Mutating a nanobody against NADPH-dependent 7-cyano-7-deazaguanine reductase

The target was NADPH-dependent 7-cyano-7-deazaguanine reductase from the PVC group, possibly one domain of it: MTDETKLTGLTLLKKGETRYPTSPDEAKLETFENANQGRNYWITFKTSEFTSLCPITGQPDFATITIEYIPNKICVESKSLKLYLFSFRQTGTFYEEIVNRIYTDLEKELQPKRLVVNGDFTARGGITSSVKIDSAEA

The starting nanobody, numbered straight along the chain: QVKLEESGGGLVQAGGSLRLSCAASGSTSGIVLMGWFRQAPGKEREFVADIRLETGITYYADSVKGRFTIYRDNYKNTVYLQMNSLKPEDTAVYYCNAFDLDLFKQYWGQGTQVTVSS

Folding the sequences together gives this model.
């Protein structure tokens, strides 16, 4: 099952009829081959527009998510990463679990030489929170 | 760029109704979600409701369920918030919000004041 029409539900909708995942379990991280395997280099994705739900209040939490990695054989396709991050919008979970889930899913899909995932969450009650996972320290 | 134009705010007595609208214009093809947040004086901005533009699926904050209804124009990038059974606690500036998935970017309106007198 390798043709485009059978690989993902997201890629079957060609004309803006995309069905958006409602949880990270439904999102597929798509990948492509690293054409520059002869050197180490960093790829960075950063967004200040990340949203999830507070598990206590049910209200949105906002964060800046930074993903940095040194690819091995595989790179993540950027549109699929956007859909994956968007899928957390209705996920009610703690900051630590969000960052750990992103790390685990990316590590599994990419098997990178180095991976760093950082989440900076906006203040609730005057306290800001940051969660960082670095593969060199895991 | 996306521009959000809000309307429909005002002063209303408790128990009354208002309808807010928000029209999105500009490069709107990537917008997948539109909705409303509100901010009362001295409080943090809070979510009110949103709607998935492709499917019509809605989500509401618990504080407004059963009283507020979000819906969209079938042929325009305009969303509405019908607010019924208004309470003084609903007094806030209401902000339209839109999310463009292609750019992974949120847009905010300038806000419209809703004041509910007791």
């Amino acid at each position: 099952m390798t043709d485009e029409t059978k690989l993902t539900g997201l890629t079957l909708l060609k004309k803006g009829e995309t069905r958006y995942p409602t949880s990270p379990d439904e999102a597929k991280l798509e990948t492509f081959e690293n054409a520059n395997q002869g050197r180490n280099y960093w790829i960075t994705f950063k967004t200040s527009e990340f949203t999830s739900l507070c598990p206590i209040t049910g209200q949105p939490d906002f964060a800046t998510i930074t993903i940095e990695y040194i690819p091995n054989k595989i790179c993540v396709e950027s549109k699929s990463l956007k859909l994956y991050l968007f899928s957390f919008r209705q996920t009610g979970t703690f900051y630590e679990e969000i960052v750990n889930r992103i790390y685990t899913d990316l590590e599994k899909e990419l098997q990178p030489k180095r991976l760093v995932v950082n989440g900076d969450f906006t203040a609730r009650g005057g306290i800001t929170s940051s969660v960082k996972i670095d593969s060199a320290e895991a | 760029q996306v521009k959000l134009e809000e309307s429909g705010g005002g002063l209303v007595q408790a128990g009354g109704s208002l309808r807010l609208s928000c029209a999105a214009s500009g490069s709107t093809s990537g917008i997948v979600l539109m909705g409303w947040f509100r901010q009362a004086p001295g409080k943090e901005r809070e979510f009110v409701a949103d709607i998935r533009l492709e499917t019509g699926i809605t989500y509401y904050a618990d504080s407004v369920k059963g009283r507020f209804t979000i819906y969209r124009d079938n042929y325009k990038n305009t969303v509405y918030l019908q607010m019924n059974s208004l309470k003084p606690e609903d007094t806030a500036v209401y902000y339209c919000n839109a999310f463009d998935l292609d750019l992974f970017k949120q847009y905010w309106g300038q806000g419209t004041q809703v004041t509910v007198s007791s």

All structures and binding outcomes here came from computer models, and none was measured.

The first mutant was D50V+N97Y, with the starting nanobody as the reference. Binder Asp50 in CDR2 and Asn97 in CDR3 each only grazed target Arg89. The pair was predicted to weaken binding greatly, and the model could not place the nanobody reliably. Removing a negative charge near an arginine may have been costly, as may adding a bulky ring, but this mutant could not separate the two.

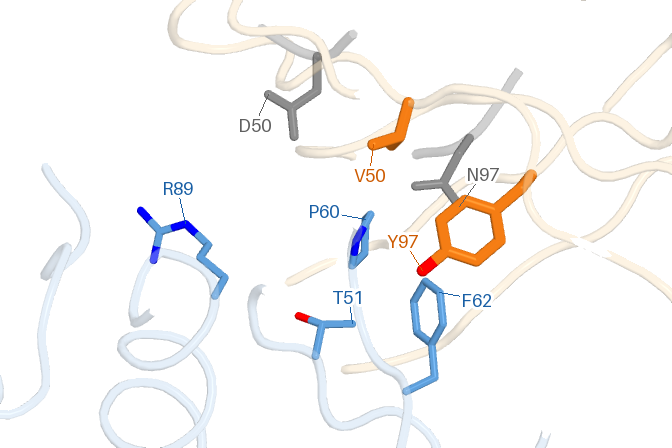
D50V+N97Y near target Thr51, Pro60, Phe62 and Arg89, with old side chains in gray, new ones in orange and target residues in blue. Throughout, dashed lines are the polar contacts of just the one model drawn; the text follows the consensus of the predictions, so the two can differ.

L33Y changed a CDR1 leucine that rested against target Arg89. It was predicted to be harmless, with no real gain, so the reference stayed. The tyrosine lay against target Phe86 and Arg89 and hydrogen-bonded to the arginine. Binder Asp50 also gained a salt bridge to Arg89, and binder Gln106 a hydrogen bond to target Thr51. There was evidently room for a ring, though the contacts did not explain why the extra bonds brought no benefit.

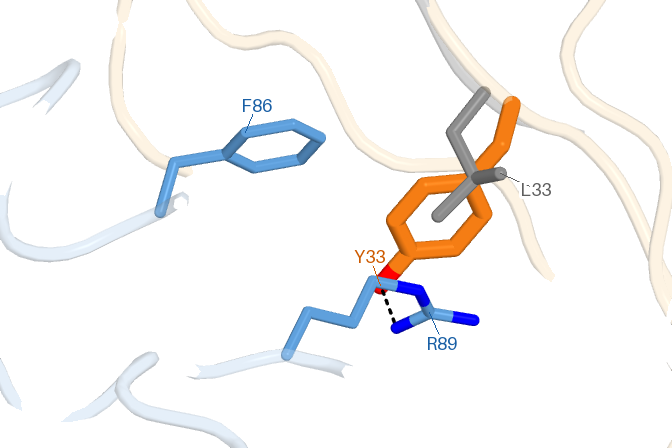
L33Y beside target Phe86 and Arg89.

F104H replaced a CDR3 phenylalanine nestled among target Thr47, Glu49, Lys82, Leu85 and Phe86. This was expected to hurt badly, and no dependable complex emerged. Histidine kept a flat ring but was smaller and more polar, probably a poor match for the greasy surface around Leu85 and Phe86.

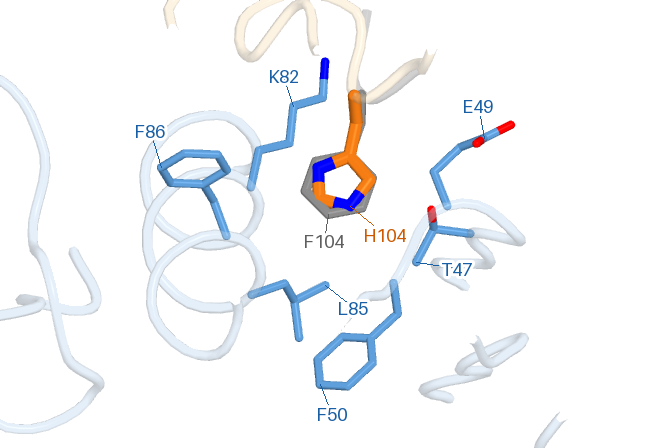
F104H among target Thr47, Glu49, Phe50, Lys82, Leu85 and Phe86.

S29E altered a CDR1 serine that had no consistent contact with the target. Predicted binding was essentially unchanged, and the mutation was not kept. The glutamate found no steady partner either, so its charge presumably had little to act on.

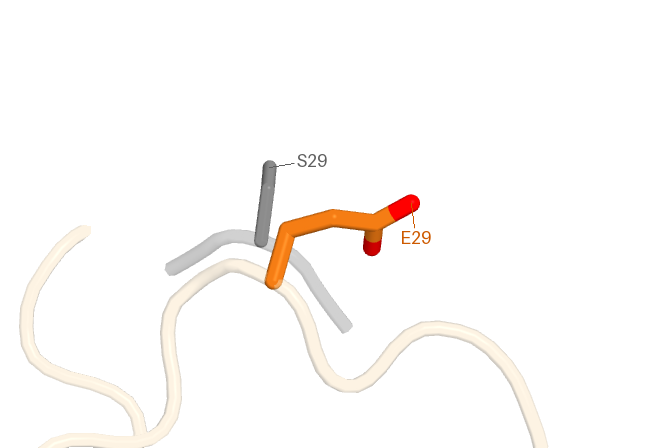
S29E, with no target residue close enough to draw.

N97Y+L101F combined two CDR3 mutations. Binder Asn97 skimmed target Arg89, while Leu101 sat against target Tyr20 and the helix residues Lys82, Leu83 and Phe86. The mutant was level with the reference by the score and was set aside. Tyr97 still only skimmed Arg89. Phe101 kept the leucine's partners, reached target Lys79 and made a backbone hydrogen bond to Lys82. Other contacts were traded, with binder Phe47, for example, losing its backbone hydrogen bond to target Gln59. Position 101 apparently accepted a larger hydrophobe. Since Tyr97 was tolerated here, D50V became the likelier culprit in the first mutant.

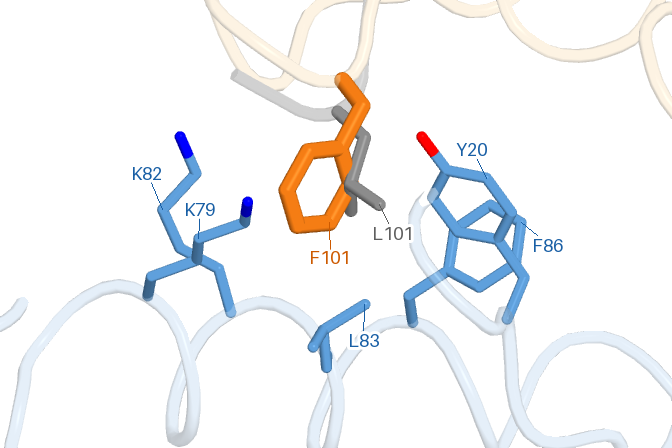
L101F against target Tyr20, Lys79, Lys82, Leu83 and Phe86.

D50N+L101Q put amides in place of binder Asp50, at the edge of target Arg89, and Leu101, in the patch of target Tyr20, Lys82, Leu83 and Phe86. It was predicted to diminish binding sharply, leaving no trustworthy binding mode. Burying a polar glutamine among those side chains was a plausible cause, although the lost charge at position 50 could also have contributed.

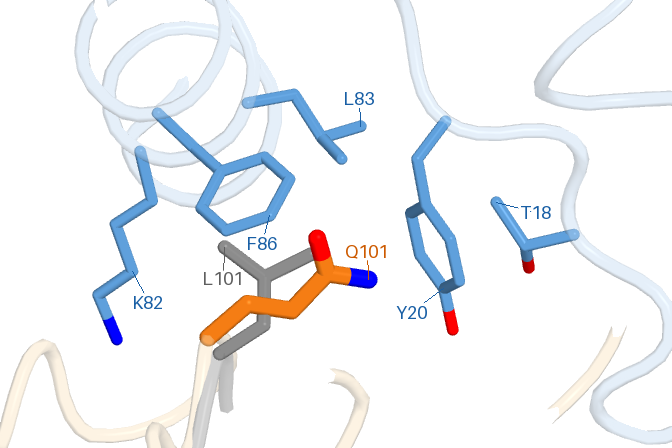
L101Q laid onto the earlier design's pose, with target Thr18, Tyr20, Lys82, Leu83 and Phe86.

Q106K changed a CDR3 glutamine that brushed target Glu49, Thr51, Phe62 and Arg89. It was predicted to strengthen binding and became the new reference. The lysine lay along Glu49 and Phe62 and formed a salt bridge with Glu49. It likely suited the spot because its hydrocarbon stem could cover the ring while its charged tip reached the acid.

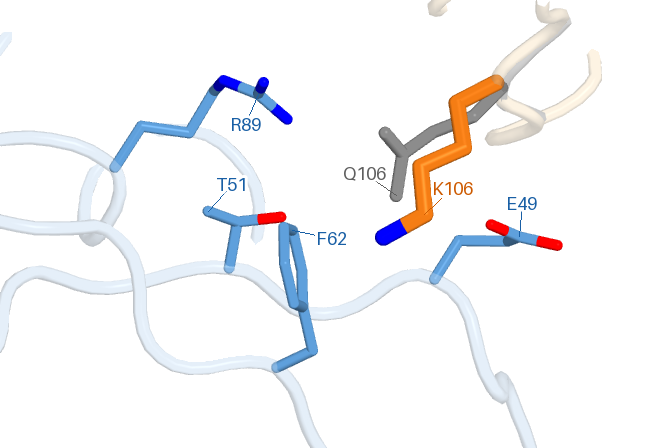
Q106K with target Glu49, Thr51, Phe62 and Arg89.

S29E was then tried on the Lys106 background, where binder Ser29 still had no regular partner. This time it was inferior by the score and was dropped. The nanobody settled differently, yet Glu29 again made no lasting contact. No direct interaction explained why the same mutation fared differently on the two backgrounds.

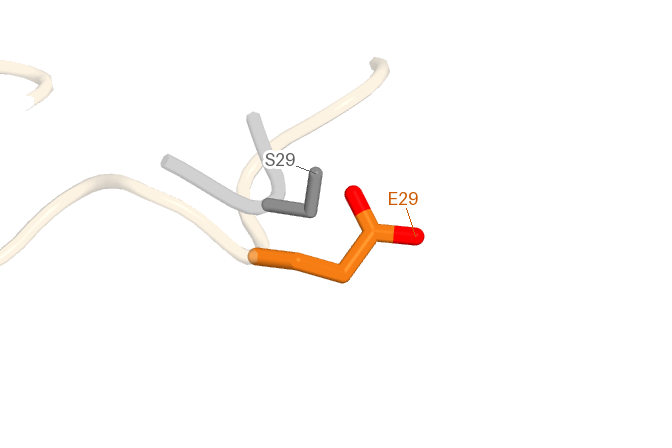
S29E, with no target residue within drawing range.

F104P went back to the binder ring held by target Thr47, Glu49, Lys82, Leu85 and Phe86. It was predicted to be very harmful, and the model gave no credible docked arrangement. Proline could not fill the ring's space, and its constrained backbone may also have distorted CDR3.

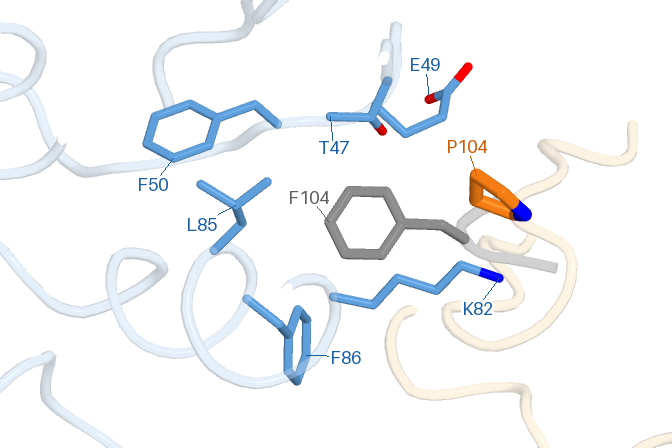
F104P among target Thr47, Glu49, Phe50, Lys82, Leu85 and Phe86.

I57V+L101Q trimmed binder Ile57, a CDR2 residue with no steady target contact, and again replaced the leucine facing target Tyr20, Lys82, Leu83 and Phe86. The pair was expected to hurt severely, and the placement of the nanobody became uncertain. L101Q was never tested alone, but it had now fared poorly with two different companions, which suggested that position 101 needed a nonpolar side chain.

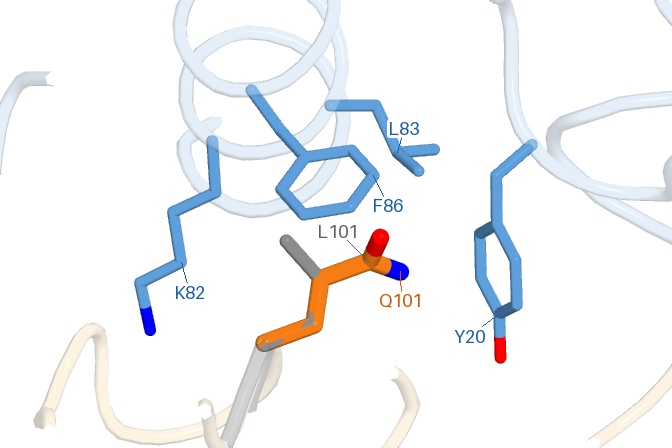
L101Q laid onto the earlier design's pose, with target Tyr20, Lys82, Leu83 and Phe86.

Y59K swapped a CDR2 tyrosine that leaned on target Gln90. The mutation was predicted to be harmless but no improvement, and the reference stood. The lysine leaned on target Leu53 instead, so one modest contact seemed to have replaced another.

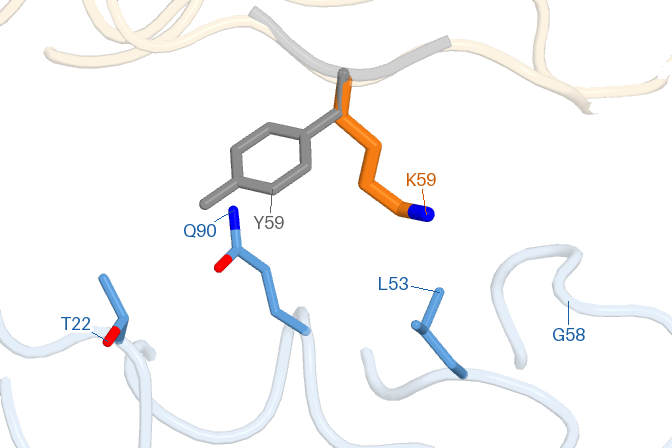
Y59K near target Thr22, Leu53, Gly58 and Gln90.

V32N changed a CDR1 valine tucked against target Tyr20 and Phe86. The predicted result was much weaker binding, with no convincing complex. Asparagine was similar in size, so polarity was the likely problem: its amide would have had to give up water to sit against aromatic rings.

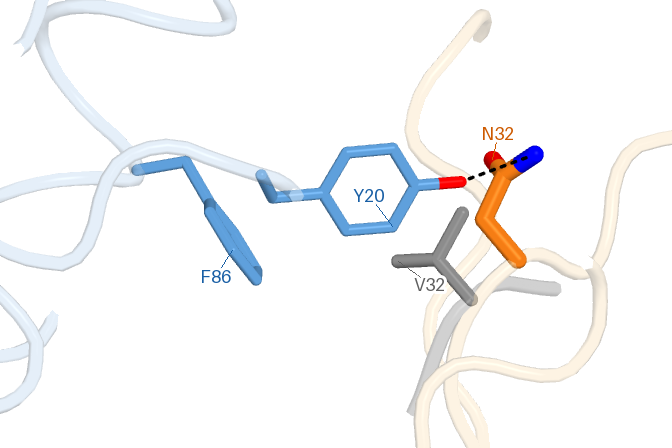
V32N beside target Tyr20 and Phe86.

G30S+L33I made two changes in CDR1. Binder Gly30 had no stable target contact, and in this reference Leu33 only just reached target Arg89. Together they were predicted to boost binding greatly, and the mutant became the reference. Ser30 made no steady contact, while Ile33 pressed against target Phe86. The nanobody also repositioned. Binder Arg52 hydrogen-bonded to the backbone of target Arg89, binder Glu54 formed a salt bridge with its side chain, and binder Phe47 gained target Phe62. Binder Phe37, Phe47 and Tyr59 lost their links to target Pro60, Gln59 and Gln90, respectively. Isoleucine may have fitted Phe86 better, or serine may have steadied the loop, but neither was tested alone.

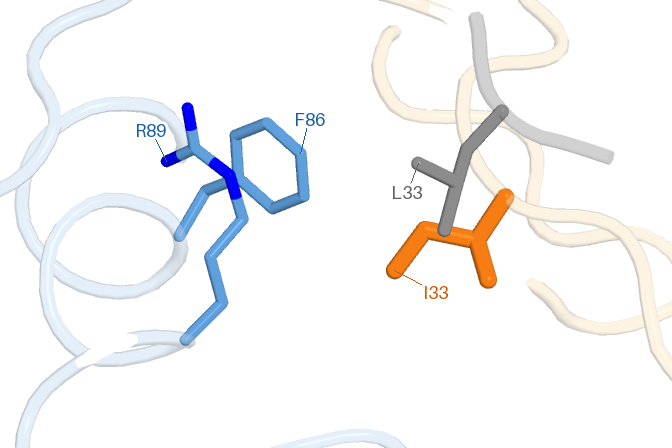
L33I beside target Phe86 and Arg89.

S29L+Y59S changed binder Ser29, now faintly touching target Leu13, and Tyr59, now resting on target Leu53 and Pro60. This mutant was far inferior by the score. In a shifted complex, Leu29 met target Leu12, while Ser59 kept Pro60 and hydrogen-bonded to the backbone of target Gly58. Binder Asp102 turned to target Tyr20 and lost its backbone hydrogen bond to target Lys82, and binder Phe104 gained target Leu83 but left Thr47. Losing the tyrosine's cover of Leu53 or disturbing CDR3 could have mattered, and the blame could not be assigned to either mutation.

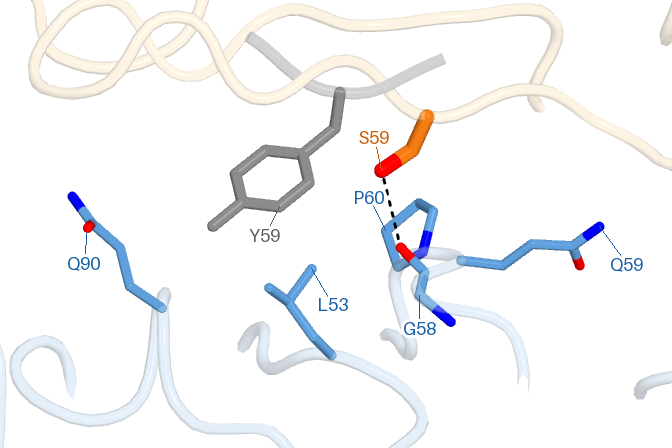
Y59S near target Leu53, Gly58, Gln59, Pro60 and Gln90.

F104S replaced the binder ring that, in this reference, lay against target Thr47, Glu49, Lys82 and Leu85. It was predicted to weaken binding drastically. The nanobody moved, and the serine made only glancing contact with Thr47, Glu49 and Lys82. Binder Lys106 regained a salt bridge to Glu49, which apparently could not make up for the missing nonpolar bulk.

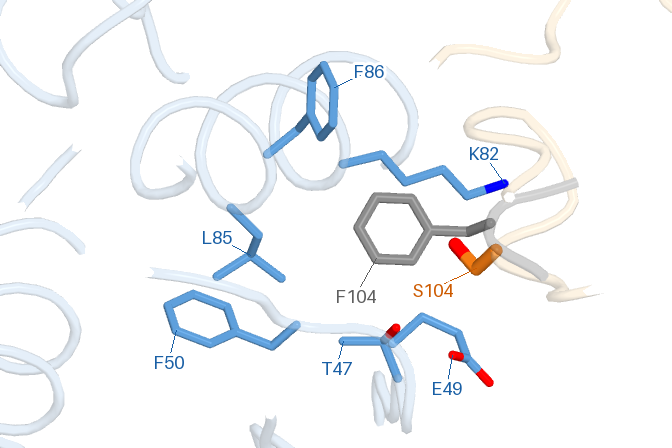
F104S among target Thr47, Glu49, Phe50, Lys82, Leu85 and Phe86.

R52N+F104V changed the CDR2 arginine that hydrogen-bonded to the backbone of target Arg89, along with the same phenylalanine by target Thr47, Glu49, Lys82 and Leu85. The combination was predicted to be highly harmful, and no reliable structure of the complex resulted. Given the other substitutions at 104, valine was probably too small despite being hydrophobic, though R52N may have shared the blame.

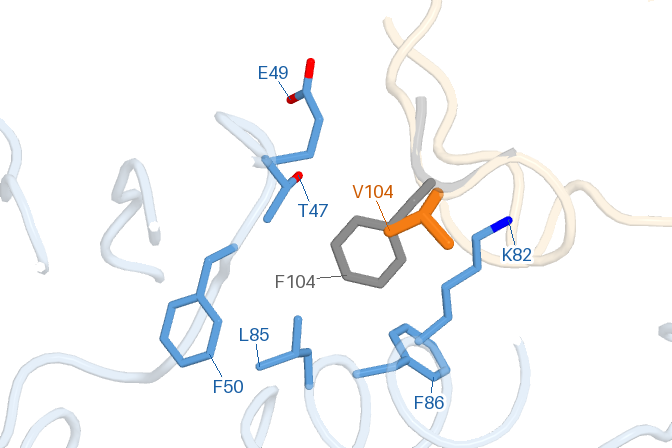
F104V laid onto the earlier design's pose, with target Thr47, Glu49, Phe50, Lys82, Leu85 and Phe86.

I57Y+Y59Q altered two CDR2 residues, Ile57 at the fringe of target Gln90 and Tyr59 over target Leu53 and Pro60. It was expected to hurt and was not kept. Tyr57 settled against Gln90, but Gln59 only brushed target Leu53, Gly58 and Arg89. As the nanobody shifted, binder Ile33 gained target Arg89 and binder Glu54 moved from target Tyr20 to Arg19, while the Arg52 and Glu54 bonds to Arg89 disappeared. The new ring at 57 seemingly did not repay these losses, though the two mutations could not be judged separately.

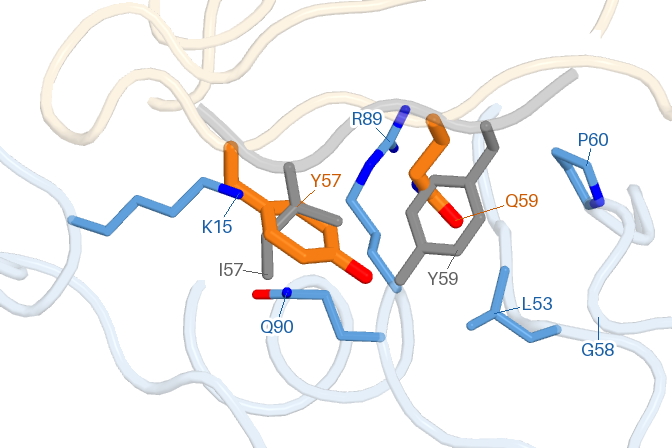
I57Y+Y59Q near target Lys15, Leu53, Gly58, Pro60, Arg89 and Gln90.

R52L replaced the binder arginine whose contact was the hydrogen bond to the backbone of target Arg89. It was predicted to be helpful and became the reference. Leu52 rested against target Gln90, and the complex adjusted. Binder Asp50 formed a salt bridge with Arg89, binder Ile33 lay against that arginine, and the backbone of binder Ser29 hydrogen-bonded to target Arg19. Binder Glu54 gave up target Tyr20 and Arg89, and binder Phe99 left target Glu49. Removing a positive charge from beside Arg89 may have let it pair with Asp50.

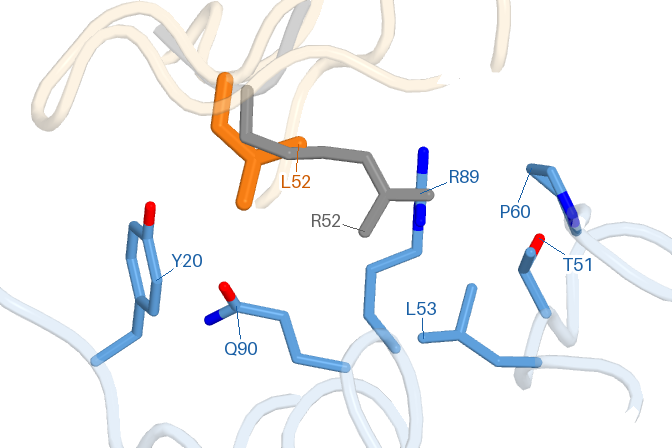
R52L near target Tyr20, Thr51, Leu53, Pro60, Arg89 and Gln90.

That mutant was the best design overall. It carried G30S+L33I+R52L+Q106K, had a confidently modelled interface and was far superior to the start by the score.

Its sequence: QVKLEESGGGLVQAGGSLRLSCAASGSTSSIVIMGWFRQAPGKEREFVADILLETGITYYADSVKGRFTIYRDNYKNTVYLQMNSLKPEDTAVYYCNAFDLDLFKKYWGQGTQVTVSS

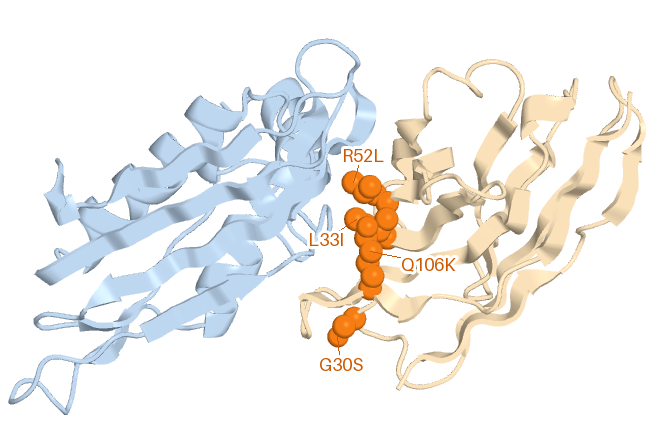
The whole final complex, with the target in pale blue, the binder in pale orange and the side chains that differ from the start as orange spheres.

Overall, the predictions favored nonpolar cover for the target helix from Lys82 to Arg89 and for nearby Tyr20. Binder position 104 did best as phenylalanine, position 101 accepted leucine or phenylalanine, and position 32 preferred valine to asparagine. Binder Phe99 and Ile33, the latter introduced along with Ser30, added to the cover of target Phe86. On the target's strands, binder Phe37 met Phe62, Phe47 met Pro60 and Phe62, and Tyr59 met Leu53 and Pro60, though the two framework rings were never varied.

Around that core, the predictions favored lysine at binder position 106 next to target Glu49, and leucine over arginine at binder position 52. They were also consistent with keeping binder Asp50 for target Arg89 and binder Glu54, which ended up paired with target Arg19. They argued against shrinking the side chain at 104, putting polar groups at 32, 101 or 104, and adding an acid at 29. Extra hydrogen bonds were no guarantee of better predicted binding, especially when they came with a loss of nonpolar contact.